# Reshaping a minibinder for a Pseudomonas Rap1a/Tai family immunity protein

The binder covers a mostly helical surface of its target, a Rap1a/Tai family immunity protein from Pseudomonas. Glycines leave stretches of helix backbone exposed here, among hydrophobic side chains and a few polar and charged ones. The binder has 67 residues and meets this surface with two helices and the loop between them.

Target sequence: MKLALVVALTSLGMLGNVQAQAAGDGNELADQCRVYTALMNGVKLRDPMNKDNPLKGGFCLGEVQGAAELMNYIGSGVSKDMKWCSPETATSDDAVKATIEYMNKNPDVMHKSRINVIWLAMRDKWPCSESQ

Starting binder: MKKKLTKKEKKELIKDNKEFSKESLKKLKELAKDVKSPEKPTEEFSEVLQKYLLNNGKLYSILFKYG

Modelled complex:
Amino acid sequence: MKLALVVALTSLGMLGNVQAQAAGDGNELADQCRVYTALMNGVKLRDPMNKDNPLKGGFCLGEVQGAAELMNYIGSGVSKDMKWCSPETATSDDAVKATIEYMNKNPDVMHKSRINVIWLAMRDKWPCSESQ
Amino acid sequence: MKKKLTKKEKKELIKDNKEFSKESLKKLKELAKDVKSPEKPTEEFSEVLQKYLLNNGKLYSILFKYG
């Protein structure tokens, strides 16, 4: 009897993947990476409580670094179109810069998911060798 | 009050992230076998990947602000 009320509150039919909707798109990624760049260049943050919250910079780095770590972990276990081949000397800062460059050069990607944008940027920056 | 993370707190956060990441990476490696391109992921791959990236982003966000 008492448990039925709790279950009813959690049975909303639009319980899609809430975490997927929090991921955002290339515009959100660009805003986060703008803050990352300001922090890494020692630029004074003008609105650190809101627009320039340092949390944004950490999100940028963490997501880009996470994608790089995943690619290293997977190794050769992905399709050719998923793969990139960064050199061992590439840093996470290099990957963020490549992502920013890609977005600047390709405004049509800004409405794609940030995951797509990062992966496309990495593949563009560090294409694997072709056998043709 | 402005708070910085202690060295112990940073170490615990990194440890927790590593434990979560290890399980996620193992699952993502298996799920990635069914994904042909980054534009068309499977639903399960997307869900696990988003959680993994979000968790990694949260760690670095905390380190940037409080580290």

None of these binders has been made or assayed, so all structures and binding outcomes are computed predictions. Target residues are always introduced as such, and all other residues, including every mutation, belong to the binder.

## 1. E47G/L49Q/Y52H/F64V

Q: Does E47G/L49Q/Y52H/F64V make the starting design bind better?

A: No, it is predicted to bind far worse. Originally, L49 touches target I115, Y52 hydrogen-bonds to the backbone of target G66, and F64 lies against target Y36, L39, G57, G58 and L61. E47 has no lasting partner. The mutant cannot be placed reliably. Lost packing and a helix loosened by glycine are plausible causes, but their effects cannot be separated.

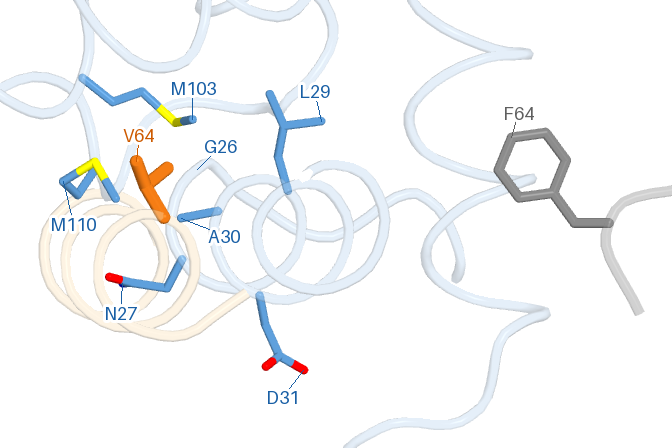
F64V is overlaid on the earlier pose with target N27, L29 and M110, showing the old side chain in gray, the new one in orange and target residues in blue. These views use one predicted model apiece and draw its polar contacts as dashes; the text counts only contacts that most of the models share.

## 2. F64H

Q: Does F64H weaken or strengthen the binder's grip?

A: It greatly weakens the predicted grip. Histidine puts a smaller, more polar ring where phenylalanine meets target Y36, L39 and L61, and no dependable pose emerges. An aromatic ring alone is apparently not enough for this hydrophobic patch.

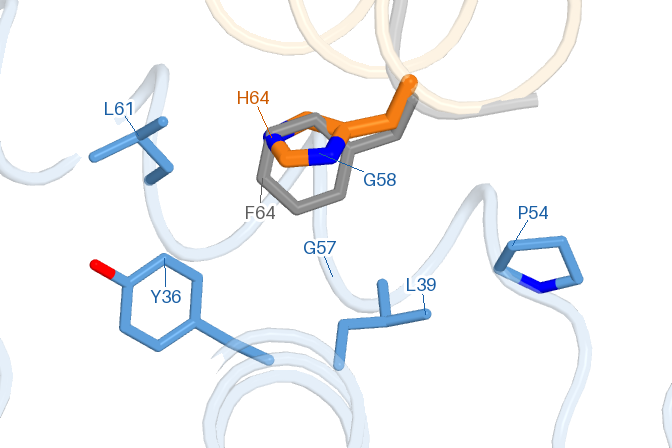
F64H is shown with target Y36, L39 and L61.

## 3. E39D/Q50I/Y52L/G57A

Q: Is binding enhanced by E39D/Q50I/Y52L/G57A?

A: No, predicted binding is sharply diminished. In the starting design, E39 forms a salt bridge with target R123, Q50 touches target A23 and I115, and G57 only grazes the opposing helix. Leucine cannot supply the hydroxyl with which Y52 presumably bonds to target G66. That loss may matter, but the new pose is uncertain and no mutation can be singled out.

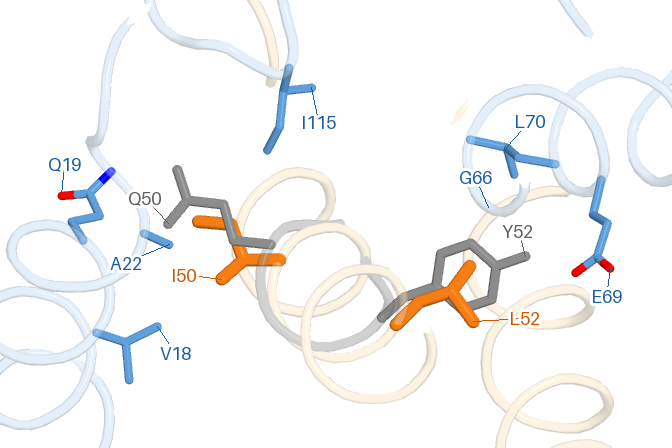
Q50I and Y52L are shown with target G66, L70 and I115.

## 4. F45I

Q: How does F45I rate as a change to binding?

A: Very harmful, the prediction suggests. F45, on the second helix, rests against target M82, while the isoleucine design has no convincing placement. Methionine packs well against aromatic faces, which a branched aliphatic side chain may imitate poorly.

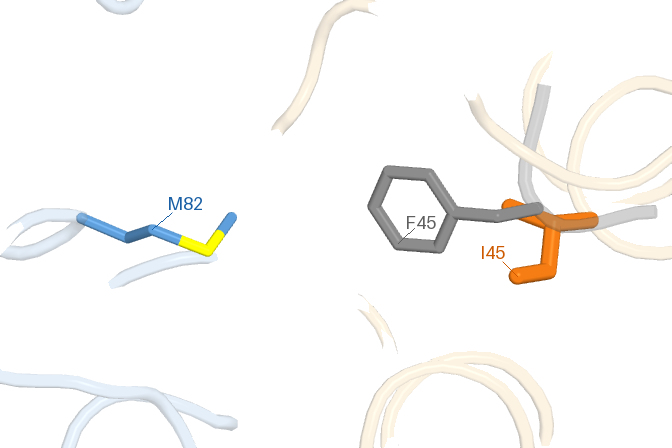
F45I is shown with target M82.

## 5. F45A

Q: Does F45A make the binder bind better?

A: No, it is predicted to bind worse. Alanine removes the ring that meets target M82, again leaving the pose unresolved. The penalty is milder than with isoleucine, perhaps because alanine suits a helix better. The starting design remains the best design so far.

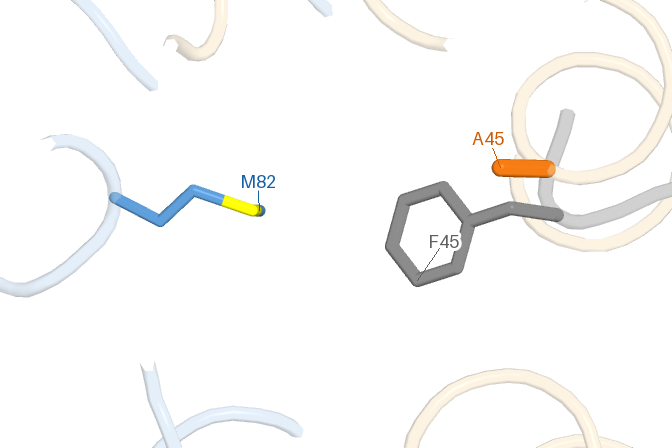
F45A is shown with target M82.

## 6. S61A

Q: Does S61A loosen or tighten the grip?

A: It tightens the predicted grip greatly. S61, on the second helix, hydrogen-bonds to the backbone of target L55 and F59 and lies against both, along with target G58. Alanine keeps that packing without the bonds. A small, nonpolar, helix-favoring residue probably suits this close approach better.

The gain comes even though V35 loses its backbone hydrogen bond to target S79 and E39 loses its salt bridge with target R123. This becomes the best design so far, and S61A carries forward.

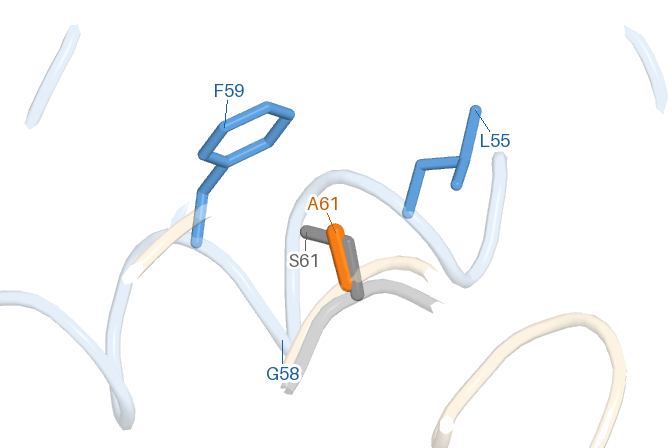
S61A is shown with target L55, G58 and F59.

## 7. N56D

Q: Does the N56D design show enhanced binding?

A: No, computed binding is greatly diminished. N56, on the second helix, hydrogen-bonds to target Q65 and the backbone of target G62. Aspartate bonds instead to the backbone of target G66 and sits near the negative charge of target E69. In this setting, the new bond seems not to repay the lost ones and the likely repulsion.

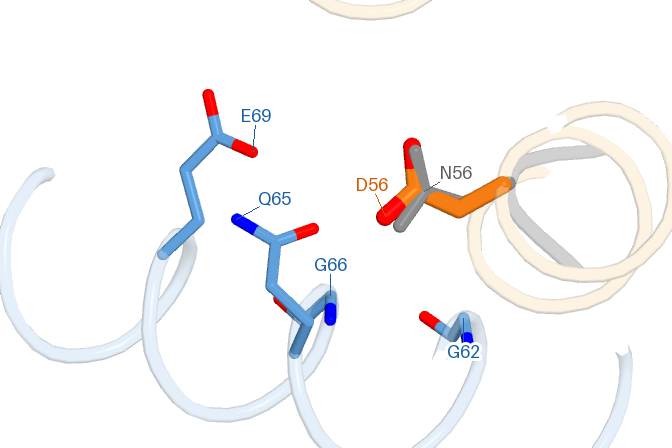
N56D is shown with target G62, Q65, G66 and E69.

## 8. N55H

Q: How should N55H be rated for binding?

A: Harmful, according to the prediction. Neither asparagine nor histidine holds a steady target contact from this second-helix position. Elsewhere, L25 loses contact with target E69 and N56 loses its hydrogen bond to target Q65, so the effect may be indirect.

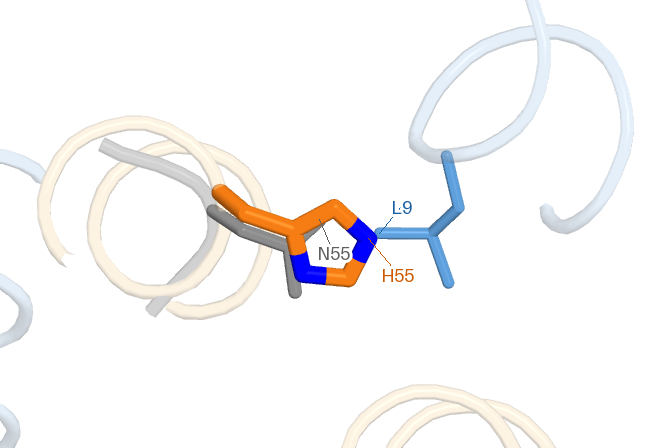
N55H is shown with target L9, the old binder overlaid on the new pose.

## 9. K29Y/K36Q/F64W/K65E

Q: Does K29Y/K36Q/F64W/K65E improve binding?

A: No, modelled binding falls steeply. Beforehand, K29 lies against target Y73 and I74, K36 makes a backbone hydrogen bond to target S79, and K65 touches target P54 and L55. The patch under F64 now includes target M40. Tryptophan may be too bulky there, but with four mutations and no trustworthy pose, that is conjecture.

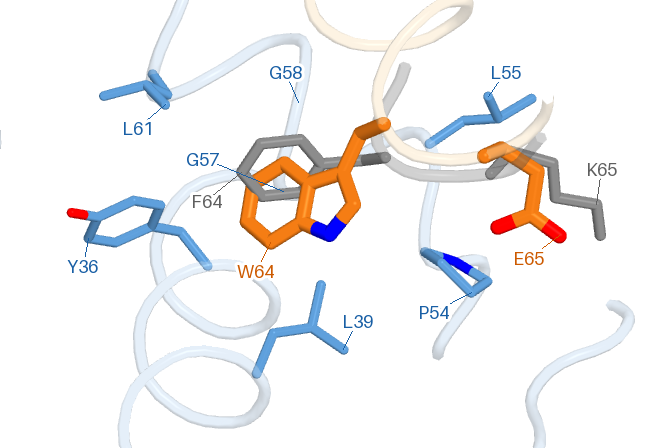
F64W and K65E are shown with target Y36, L39, P54 and L55.

## 10. A32E/P38K/E39R/L53T

Q: Is the grip weaker or stronger with A32E/P38K/E39R/L53T?

A: It is predicted to be much weaker. Before mutation, A32 skims target I74 and V78, P38 meets target M82 and W119, E39 touches target L120, and L53 covers target E63, G66 and I115. The new contacts are unclear. Altered charges, a less rigid loop and a smaller hydrophobic surface could all contribute.

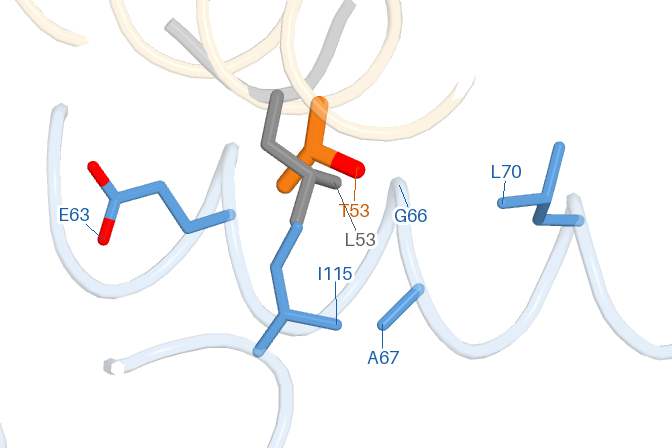
L53T is shown with target E63, G66 and I115.

## 11. E39D

Q: Is binding enhanced by E39D alone?

A: No, it is diminished in the prediction. Glutamate reaches from the loop to target L120, whereas aspartate only brushes target K112, N116 and L120. The charge is unchanged, so shorter reach is the likely cost, even though V35 regains its backbone bond to target S79.

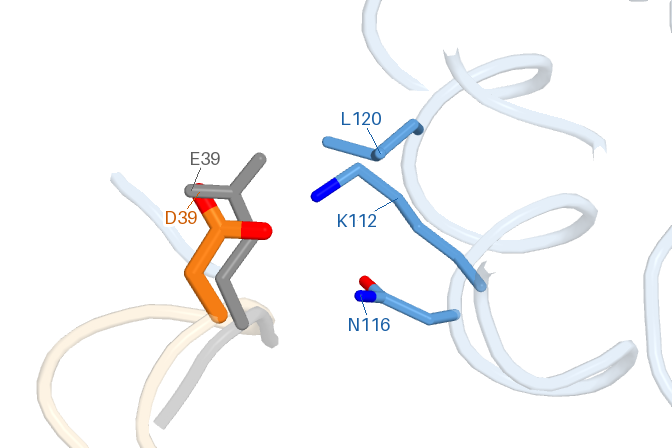
E39D is shown with target K112, N116 and L120.

## 12. L25Q/F45Y/N56D/G57A

Q: How does L25Q/F45Y/N56D/G57A rate?

A: Highly beneficial to predicted binding. Q25 keeps the first helix against target L70 and Y73, though no longer target E69, and Y45 keeps a ring on target M82. D56 touches target G62 and bonds to the backbone of target G66, again near target E69. A57 packs against target F59, which glycine hardly reaches.

Elsewhere, E39 gains a salt bridge with target K112, Y52 reaches target L70, and Y60 hydrogen-bonds to target Q65, while K58 leaves target F59. Since N56D alone is damaging, its companions apparently offset or alter its effect, although none is isolated. All four mutations join S61A in the best design so far.

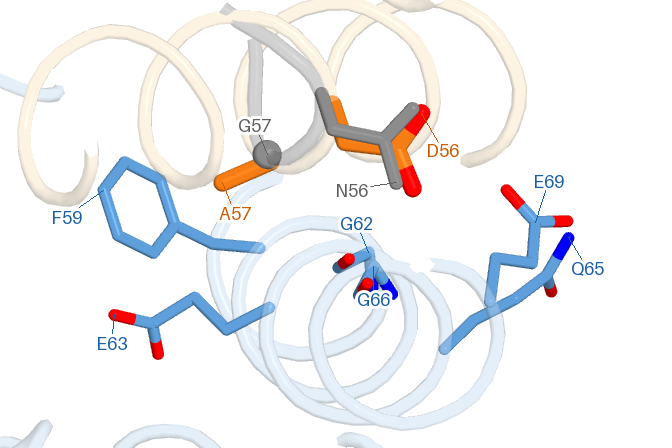
N56D and G57A are shown with target F59, G62, G66 and E69, the old binder overlaid on the new pose.

## 13. L13F/L28K/V35A/K36E

Q: Does L13F/L28K/V35A/K36E make binding better?

A: No, binding is expected to be far worse. L13 has no regular target partner, but L28 touches target L70, V35 touches target M82, and K36 bonds to target S79. The mutant has no well-defined pose. Placing a charge against leucine and trimming the loop's packing are possible causes.

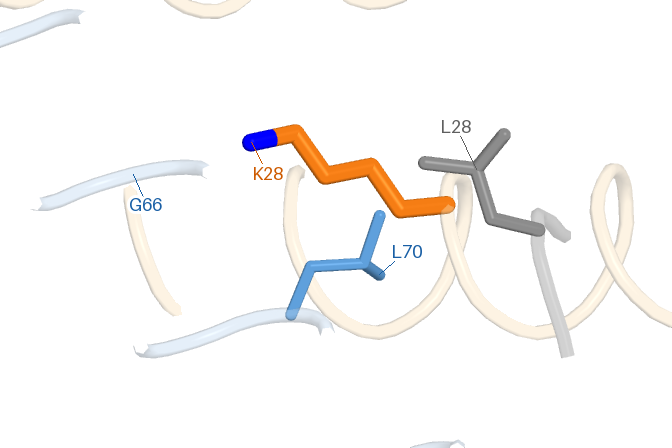
L28K is overlaid on the earlier pose with target G66 and L70.

## 14. L28Q/K29Q/A61L/F64N

Q: Does L28Q/K29Q/A61L/F64N weaken or strengthen the hold?

A: It severely weakens the computed hold. L28 and K29 normally cover target L70, Y73 and I74, A61 fits against target L55 and F59, and F64 occupies its hydrophobic patch. No reliable arrangement is found afterward. Polar replacements may sacrifice packing, while leucine at 61 may crowd the target helix.

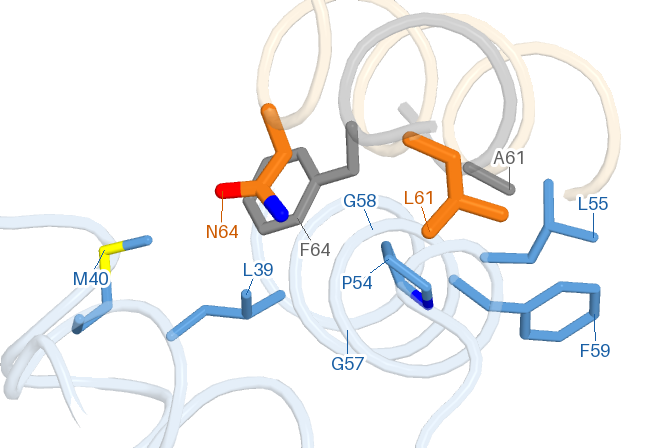
F64N and A61L are overlaid on the earlier pose with target L39, L55 and F59.

## 15. Y66L

Q: Does Y66L enhance binding?

A: No, predicted binding is diminished. Y66, near the end of the second helix, makes only glancing contact with target L55, and leucine makes none that persists. So small a contact change does not readily explain the result.

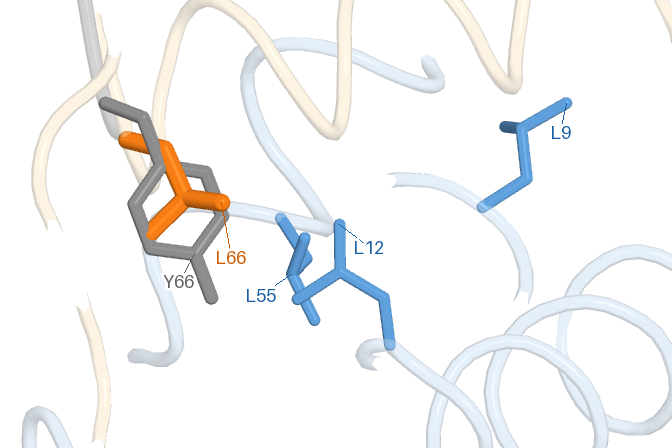
Y66L is shown with target L9, L12 and L55.

## 16. K36H

Q: How does K36H rate as a change to binding?

A: Most likely neutral, as predicted binding stays about the same. Histidine preserves the loop's backbone hydrogen bond to target S79, which suggests that lysine's charge is dispensable. F64 gains a contact with target P54 without clear benefit, and K36H is not carried forward.

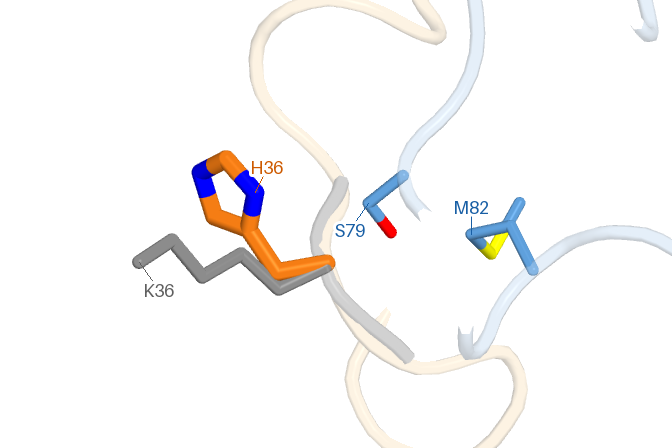
K36H is shown with target S79 and M82.

## 17. K36G

Q: Does K36G help the binder bind?

A: No, modelled binding is far worse. The bond to target S79 disappears, and glycine merely grazes target M82. Glycine has the backbone atoms needed for that bond, so its flexibility probably lets the loop leave a shape that lysine and histidine both maintain.

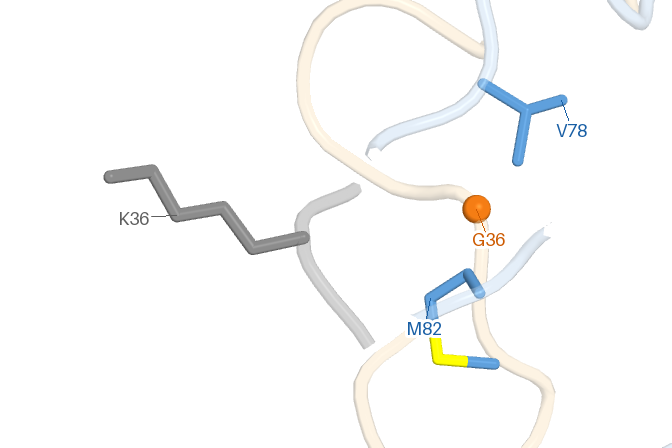
K36G is shown with target V78 and M82, the old binder overlaid on the new pose.

## 18. D16N/E39K/L53M/A61L

Q: Does D16N/E39K/L53M/A61L loosen or tighten the grip?

A: It loosens the predicted grip greatly. D16 has no steady target contact, but E39 pairs with target K112, L53 meets target G66, A67 and I115, and A61 meets target L55 and F59. The mutant's placement is uncertain. Charge reversal at 39 and extra bulk at 61 are reasonable suspects, though neither is tried alone.

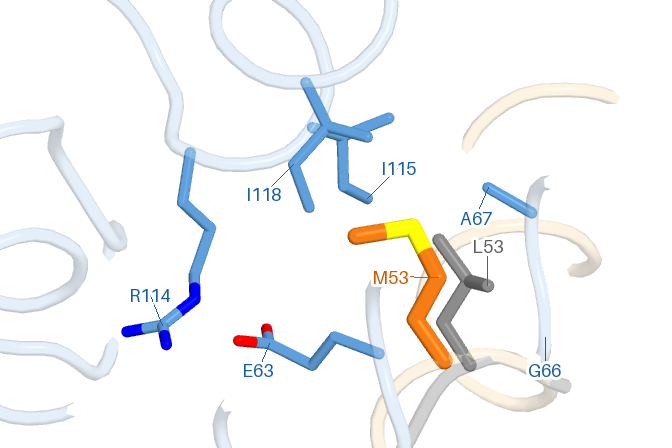
L53M is overlaid on the earlier pose with target G66, A67 and I115.

## 19. K3D/P41S/L54K/F64M

Q: Is binding enhanced by K3D/P41S/L54K/F64M?

A: No, computed binding is much diminished. K3 and P41 have no lasting target partners, whereas L54 rests on target F59 and F64 covers the patch around target L39 and M40. No credible pose shows the new contacts. A charge at 54 and the missing ring at 64 may both disrupt hydrophobic packing.

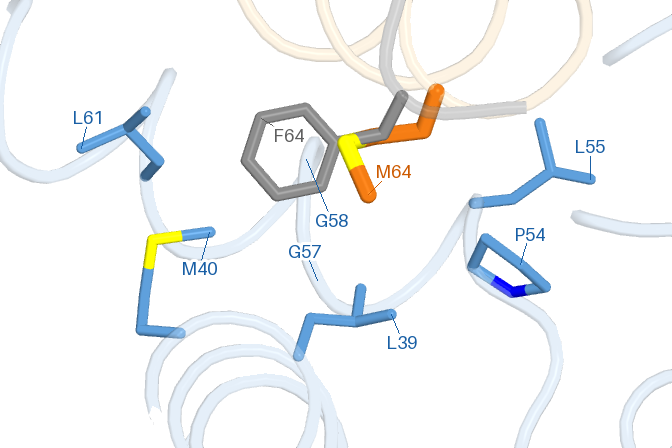
F64M is overlaid on the earlier pose with target L39, M40 and L61.

## What this target wants from a binder

The best design overall is design 12, which carries L25Q/F45Y/N56D/G57A/S61A. Its interface is modelled with confidence, and it is predicted to bind far better than the starting design.

Final binder: MKKKLTKKEKKELIKDNKEFSKESQKKLKELAKDVKSPEKPTEEYSEVLQKYLLNDAKLYAILFKYG

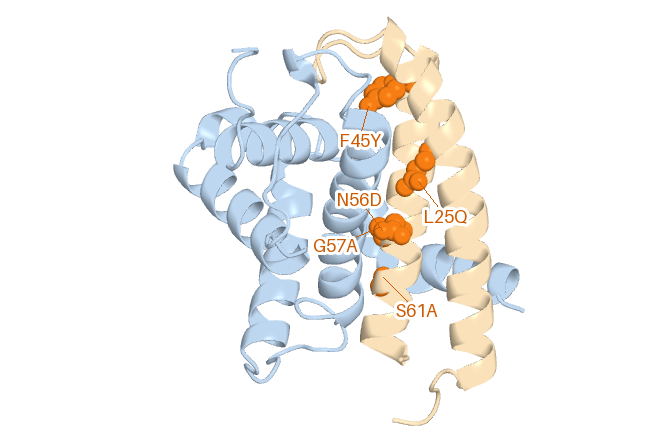
The final complex shows the target in pale blue and the binder in pale orange, with side chains that differ from the start as orange spheres.

The predictions favor a second helix lying close against the target's glycine-rich helix. Small nonpolar residues suit the approach to target L55 and F59: alanine at 61 helps on its own, while alanine at 57 is supported only in combination. Larger side chains surround them, with Y52 and Y60 providing packing and hydrogen bonds, and L49, L53 and L54 providing hydrophobic contact. Phenylalanine is favored at 64 for the patch around target Y36, L39 and L61, as is an aromatic ring at 45 for target M82.

In the loop, the predictions favor glutamate's reach at 39 and lysine or histidine at 36, preserving the backbone bond to target S79. On the first helix, Q25, L28 and K29 cover target L70, Y73 and I74.

The predictions argue against histidine at 64, isoleucine or alanine at 45, glycine at 36, aspartate at 39, and aspartate at 56 without its accompanying mutations. N55H and Y66L are also disfavored, despite little direct contact. Bulk at 61, positive charge at 39 and polar residues at 28 look risky too, although that evidence comes only from combined mutations.